# Reading a nanobody interface one side chain at a time

An arginine on a loop of the target sits between two aspartates of the starting nanobody and forms a salt bridge with each. The target is a bacterial dinitrogenase iron-molybdenum cofactor biosynthesis domain-containing protein.

Target sequence: MKVMIPVNDSRENVCVSFGRAPYFLIHNTETGSSEFAVNSAAEAQGGAGIKAAQLVVDKGADALVTVRCGQNAADVFKAAGVVIYRADGPSAAENLKALSEGKLSVLTSFHAGFHGKA

Starting nanobody: EVQLVESGGGVVQPGGSLRLSCAASGFTVGKYDMSWVRQAPGKGPEWVSSISSDDGNTLYADSVKGRFTISRDNSKNTLYLQMNSLRPEDTALYYCARDKIVFSGNSLAVEYDHSSQGTLVTVSS

Folding the sequences together gives this model.
């Protein structure tokens, strides 16, 4: 299974901005190997989320681990069969471990604000 | 350096409208989550509305849904809050903020790493 995670400049921590993350971690659960891709969508003037979603699909991801994504990105992932998991903490490595242990929940809210929700 | 300067506050009758502006400098407003926050006299800060850096998706507090509209104009690097059907309970100091979403342990929290000083909106007859 190919898992992608939006990560910060350090490439060790989940980036809370899905579409504007500087990198994606790409992890193969069968080989245990990881690599990184530059997120070309990060500098987009608009539509960074949908452009980042297209990149994830083009990389052949089976799953995404993120704290959020927008509805437009979620629609792209649904059409492509990419499962979206909610990140459970800042460490990319710990999130991959949690995913392998079946401890991550599917992300179901795609306009996730972290303020008071209506 | 990052600065946020708001304008457009004033006194308005119930049912009236105001448009708040928040001019940003030192960063591109479209690349960050941005919020409007208000603080009524004697109360703590209340989140009003946000616009997402990713896709421009908008969120509203229940108390303002259907009456307030957040928007931005990237060519002017400016955030807006259109406030319609104003009520006396909307009376508050309104300020804009740049959101910083951070982990607190494994939970997520919002910090406002930069905010404007605020503009007073008074809704009274």
């Amino acid at each position: 299974m190919k898992v992608m995670i939006p990560v910060n400049d350090s490439r060790e921590n989940v980036c809370v901005s899905f579409g504007r993350a500087p990198y994606f971690l790409i992890h193969n659960t069968e080989t245990g190997s990881s690599e990184f891709a530059v997120n070309s969508a990060a500098e987009a003037q608009g539509g960074a989320g949908i452009k980042a979603a297209q990149l994830v699909v083009d990389k052949g991801a089976d799953a995404l681990v993120t704290v959020r994504c927008g509805q437009n990105a979620a629609d792209v992932f649904k059409a492509a069969g990419v499962v979206i998991y909610r990140a459970d903490g800042p460490s990319a490595a710990e999130n991959l471990k949690a995913l392998s242990e079946g401890k991550l929940s599917v992300l179901t809210s795609f306009h996730a604000g972290f303020h008071g929700k209506a | 350096e990052v600065q946020l300067v708001e304008s457009g506050g004033g006194v308005v009758q119930p049912g009236g409208s105001l448009r708040l502006s928040c001019a940003a400098s030192g960063f591109t407003v479209g690349k960050y989550d941005m919020s409007w926050v208000r603080q009524a006299p004697g109360k703590g800060p209340e989140w009003v509305s946000s616009i997402s850096s990713d896709d421009g998706n908008t969120l509203y507090a229940d108390s303002v849904k259907g009456r307030f509209t957040i928007s931005r104009d990237n060519s002017k690097n400016t955030l807006y809050l259109q406030m319609n059907s104003l009520r006396p309970e909307d009376t508050a100091l309104y300020y804009c903020a740049r959101d910083k979403i951070v982990f607190s342990g494994n939970s997520l929290a919002v910090e406002y790493d930069h905010s404007s000083q605020g503009t007073l909106v008074t809704v009274s007859s």

All structures and outcomes here are computed, and none has been checked by experiment. Numbering runs sequentially along each chain, not by an antibody scheme, and the arginine is target R68. Every mutation is in the binder, and each candidate is built from and compared with the current lead, initially the starting nanobody.

1. F103V shrinks a phenylalanine that rests against target V16, V67, G89 and P90. The candidate is predicted to bind more weakly and is set aside. It yields no reliable pose, but valine is probably too short to cover this nonpolar patch.

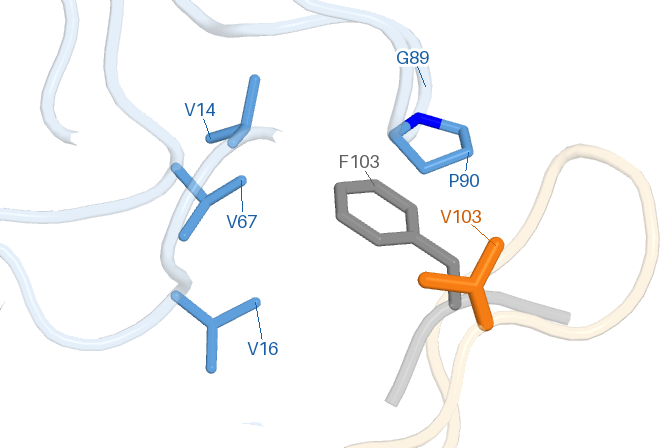
F103V overlaid on the earlier design's pose, with the old side chain gray, the new one orange and target V14, V16, V67, G89 and P90 blue. These views use one predicted model apiece and draw its polar contacts as dashes; the text goes by what most predictions agree on, which may be fewer bonds.

2. F103W puts a larger ring against the same patch. The mutation is computed to be favorable, and the candidate becomes the current lead. Tryptophan keeps target V67, G89 and P90, trades V16 for V14, and hydrogen-bonds to the V14 backbone. Its broad face and ring NH plausibly outweigh the loss of a hydrogen bond from binder S53 to target R68.

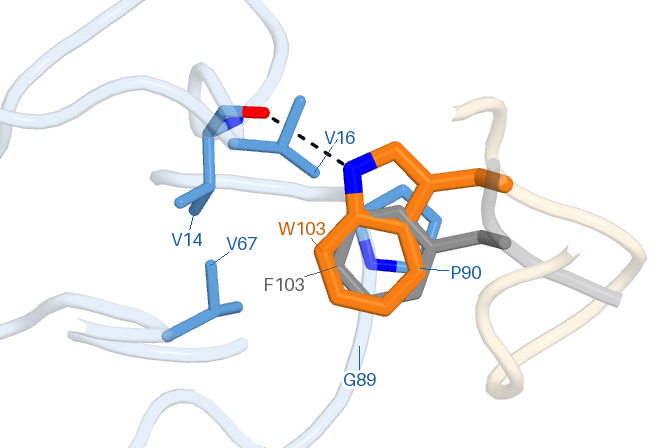
F103W with target V14, V16, V67, G89 and P90.

3. D55V replaces an aspartate that lies against target G47 and G49 and hydrogen-bonds to the backbone of G49 and I50. Predicted binding is far weaker, so D55 stays. No dependable pose emerges. Backbone NH groups at the start of a helix, as here, suit a carboxylate, and valine would presumably leave them unsatisfied.

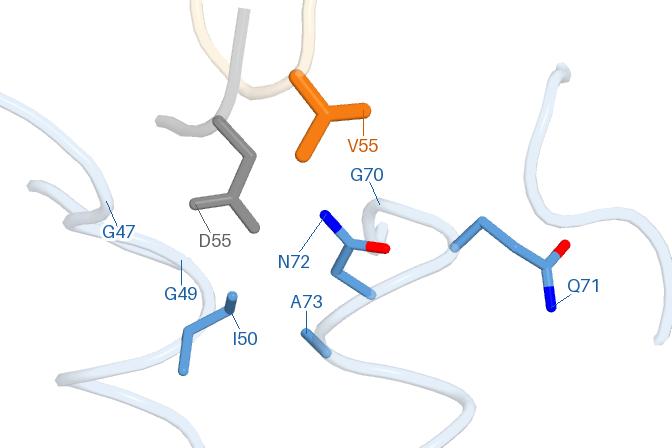
D55V with target G47, G49, I50 and G70 through A73.

4. D33G removes a side chain that forms a salt bridge with target R68. This is computed to be strongly unfavorable and is dropped. The binder cannot be placed with confidence. The missing charge pair is a likely cause, and glycine may also loosen the binder's backbone.

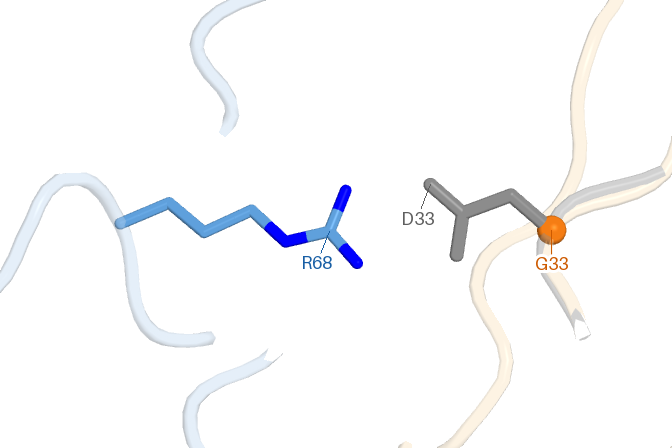
D33G overlaid on the earlier design's pose, with target R68.

5. G30V adds a side chain to a glycine whose backbone hydrogen-bonds to target R20. The candidate is predicted to bind more tightly and takes over as the current lead. V30 keeps that bond and reaches target Q45, while binder L59 gains contact with target A112. The benefit probably comes from covering more surface with the backbone bond intact.

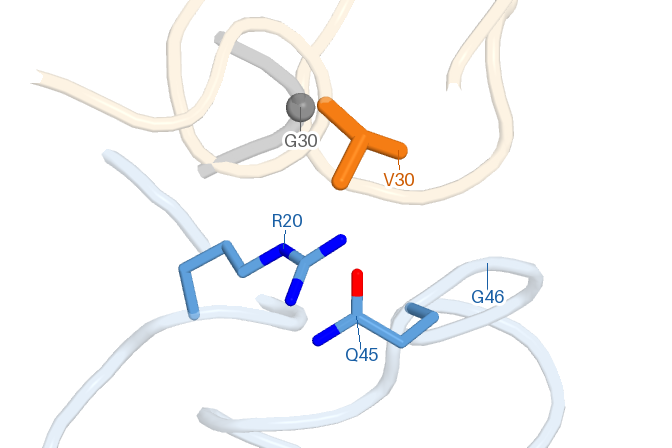
G30V with target R20, Q45 and G46.

6. Y112H changes a tyrosine that leans on target H115. Predicted binding is about the same, and Y112 is retained. Histidine only grazes H115, and a hydrogen bond from binder S35 to H115 disappears, suggesting that neither contact is decisive.

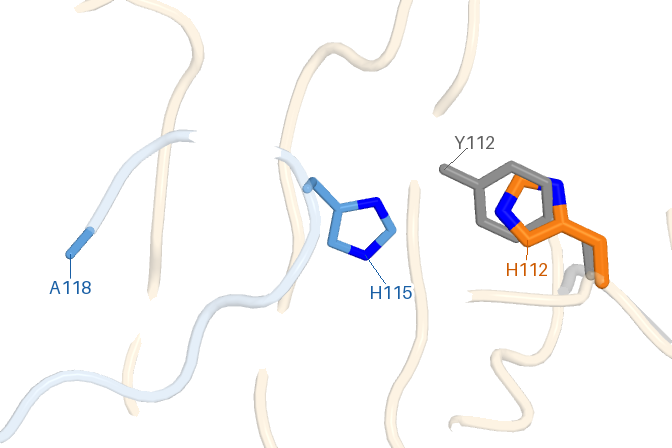
Y112H with target H115 and A118.

7. S52D places a negative charge where serine only brushes target R68. The mutation is computed to be favorable and joins the current lead. Aspartate's contact is just as marginal, so the contacts do not explain the gain. Longer-range attraction to the arginine is one possibility.

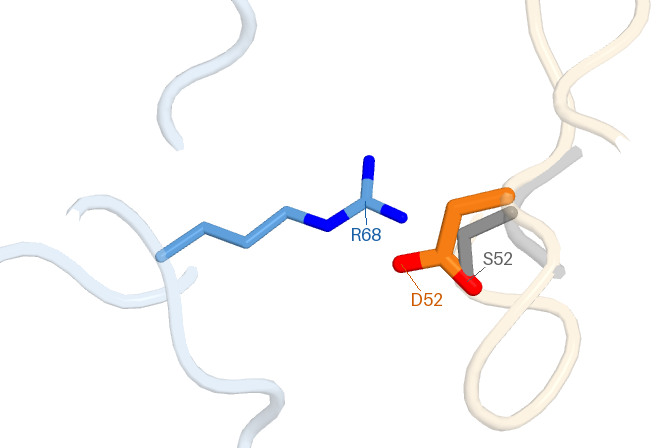
S52D with target R68.

8. D54E lengthens an aspartate that pairs with target R68, hydrogen-bonds to S17 and the G19 backbone, and bonds backbone to backbone with A48 and G49. The computed effect is roughly neutral, so D54 remains. Glutamate preserves these interactions, adds a bond to the target F18 backbone and rests against F18 and R68. The site appears to accept either acid.

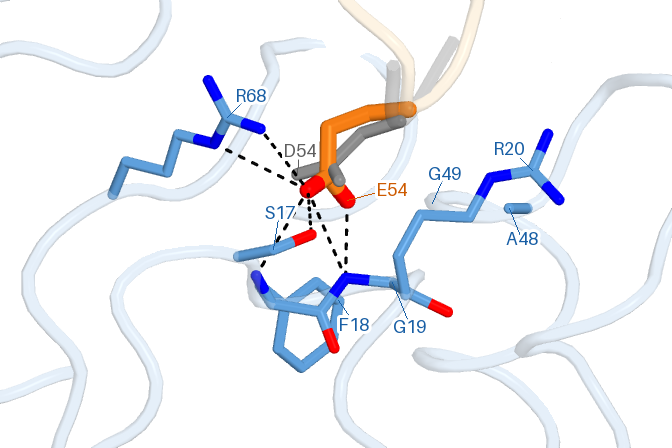
D54E with target S17 through R20, A48, G49 and R68.

9. D55Q substitutes a longer, neutral amide for the aspartate bonded to the backbone of target G49 and I50. This candidate is predicted to bind more weakly and is not kept. Glutamine touches target G49 and G70 without making those bonds, and binder S53 loses a bond to target R68. Polarity alone seems insufficient here.

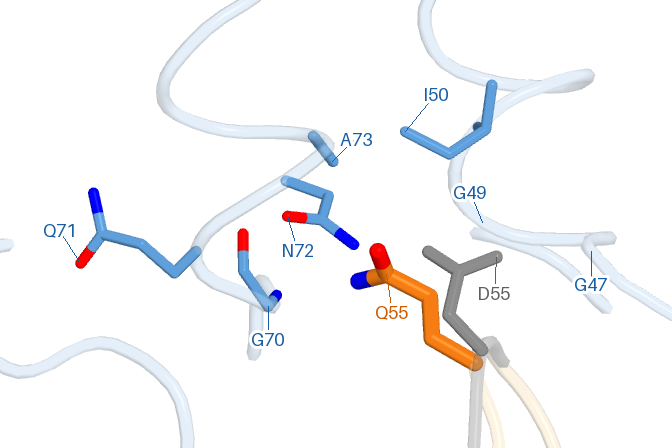
D55Q with target G47, G49, I50 and G70 through A73.

10. Y112T exchanges the ring lying against target H115 for a small polar side chain. Predicted binding hardly moves, and the current lead stands. Threonine makes no lasting target contact, which again suggests that this position contributes little.

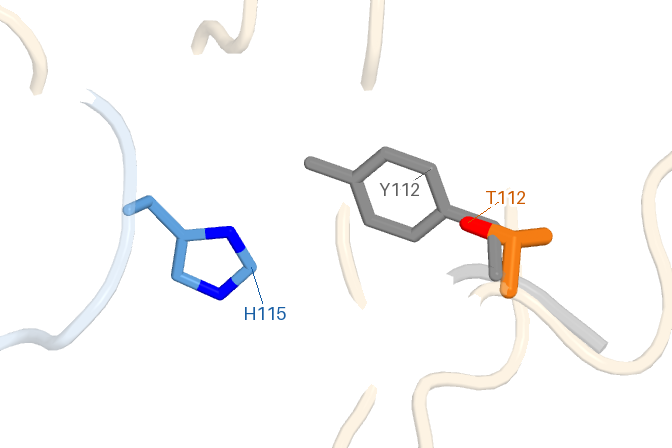
Y112T with target H115.

11. S35R puts a long, positive side chain in place of a serine in light contact with target H115. The change is computed to be unfavorable, so serine stays. Arginine meets H115 and hydrogen-bonds to the target F114 backbone, but binder D99, V110 and Y112 all lose interactions with H115. It probably displaces more than it supplies.

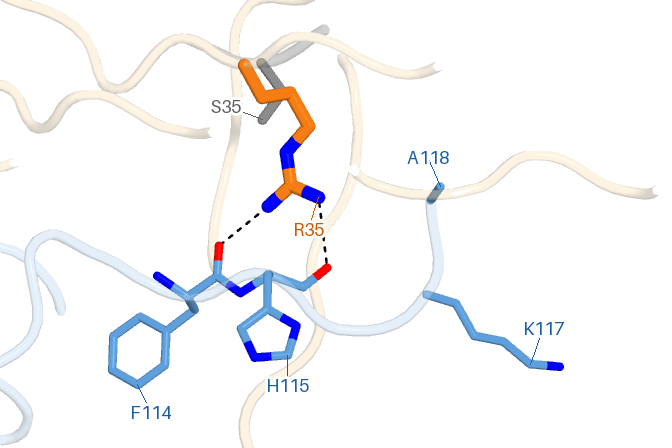
S35R with target F114, H115, K117 and A118.

12. V30E+D54F alters both the valine touching target R20 and Q45 and the aspartate linking target S17, G19, A48, G49 and R68. The pair is predicted to bind far more weakly and is discarded. E30 merely skims target Q45 and G46, while F54 lies against S17, R68, C69 and G70 with none of the former polar bonds. Losing that network is a plausible cause, though neither mutation is tested alone.

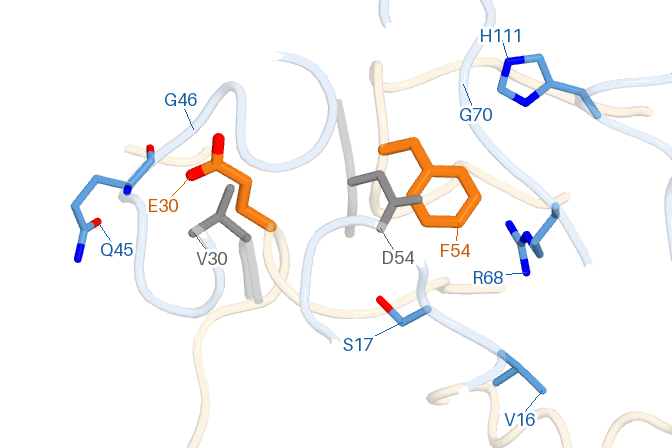
V30E+D54F with target V16, S17, Q45, G46, R68, G70 and H111.

13. D55S+D99E changes two aspartates, the first bonded to the backbone of target G49 and I50 and the second to target H115. Together they are computed to be unfavorable, and neither is kept. E99 still bonds to H115, although binder Y112 loses contact there, and S55 scarcely reaches G49 and I50. A cost at position 55 would fit its other variants, but the effects cannot be separated.

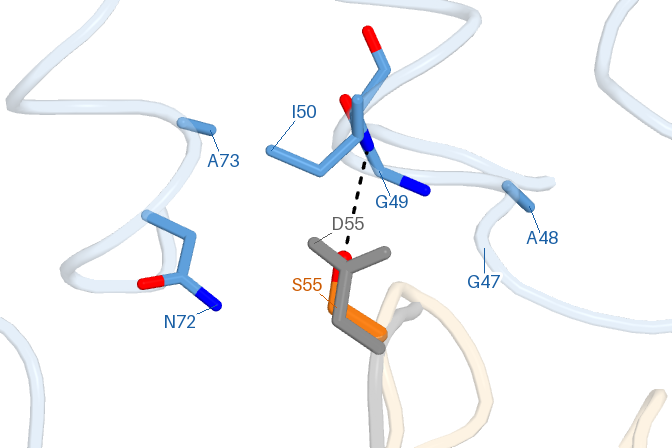
D55S with target G47 through I50, N72 and A73.

14. V102Y+L108P replaces a valine with no persistent target contact and a leucine seated against target V67 and F114. Predicted to bind more tightly, this candidate becomes the current lead. Y102 finds no stable partner and P108 keeps leucine's partners, while binder W103 gains contact with target V16, and binder D54 with target G49. Proline may stiffen the loop usefully, but the credit belongs to the pair.

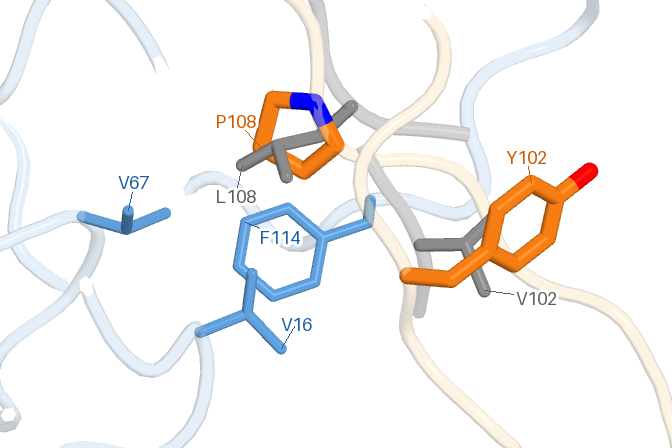
V102Y+L108P with target V16, V67 and F114.

15. S53Y+Y112H changes a serine that touches target R20 and bonds to it through the binder backbone, along with the tyrosine beside target H115. The combination is computed to be strongly unfavorable and is left behind. Y53 bonds to the backbone of target F18 and G19, and H112 touches target A118. Binder V30 loses its bond to target R20, and binder D54 its bonds to target G19 and A48. Since Y112H alone is neutral in an earlier lead, crowding by Y53 is the likelier cause.

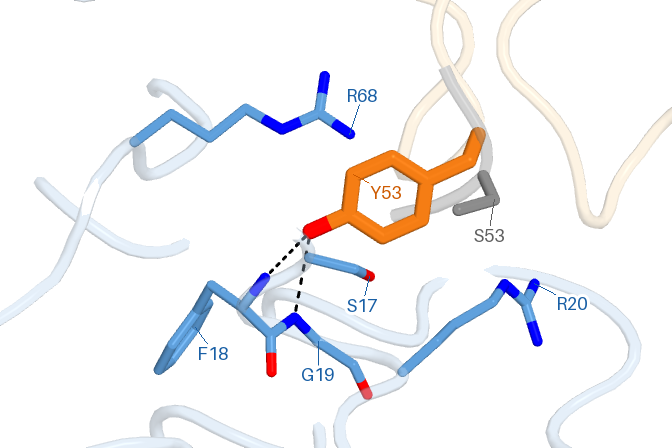
S53Y with target S17 through R20 and R68.

16. K31Y replaces a lysine that lies along target R20 and E43 and forms a salt bridge with E43. Predicted binding is essentially unchanged, so K31 remains. Tyrosine touches both residues and hydrogen-bonds to target Q45 and the E43 backbone, apparently making up for the lost charge pair.

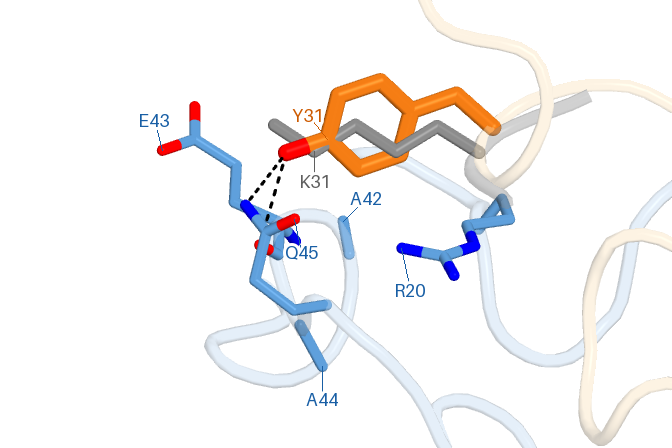
K31Y with target R20 and A42 through Q45.

The best design overall is candidate 14, which carries G30V+S52D+V102Y+F103W+L108P and is predicted to bind far more tightly than the start.

Final sequence: EVQLVESGGGVVQPGGSLRLSCAASGFTVVKYDMSWVRQAPGKGPEWVSSIDSDDGNTLYADSVKGRFTISRDNSKNTLYLQMNSLRPEDTALYYCARDKIYWSGNSPAVEYDHSSQGTLVTVSS

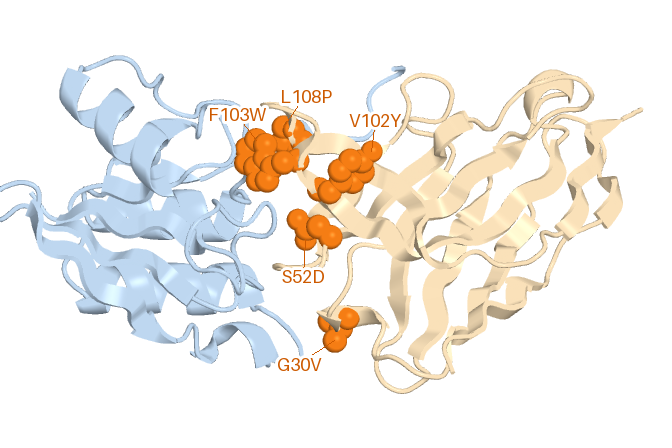
The final complex, with the target pale blue, the binder pale orange and side chains that differ from the start as orange spheres.

The predictions favor an acidic cluster on the binder: D33 and either aspartate or glutamate at 54 paired with target R68, D52 nearby, and D55 against the backbone of target G49 and I50. They also favor tryptophan at binder 103 over the nonpolar patch around target V67, and valine at binder 30 beside target Q45. Binder Y102 and P108 are supported only as a pair. Binder position 31 accepts lysine or tyrosine, and 112 tolerates smaller polar residues.

The predictions argue against removing the binder's carboxylates at 33 and 55, shrinking 103 or placing arginine at 35. With less certainty, they also disfavor aromatic rings at 53 and 54. On this target, a larger side chain seems to help when it adds surface and leaves the surrounding interactions largely in place.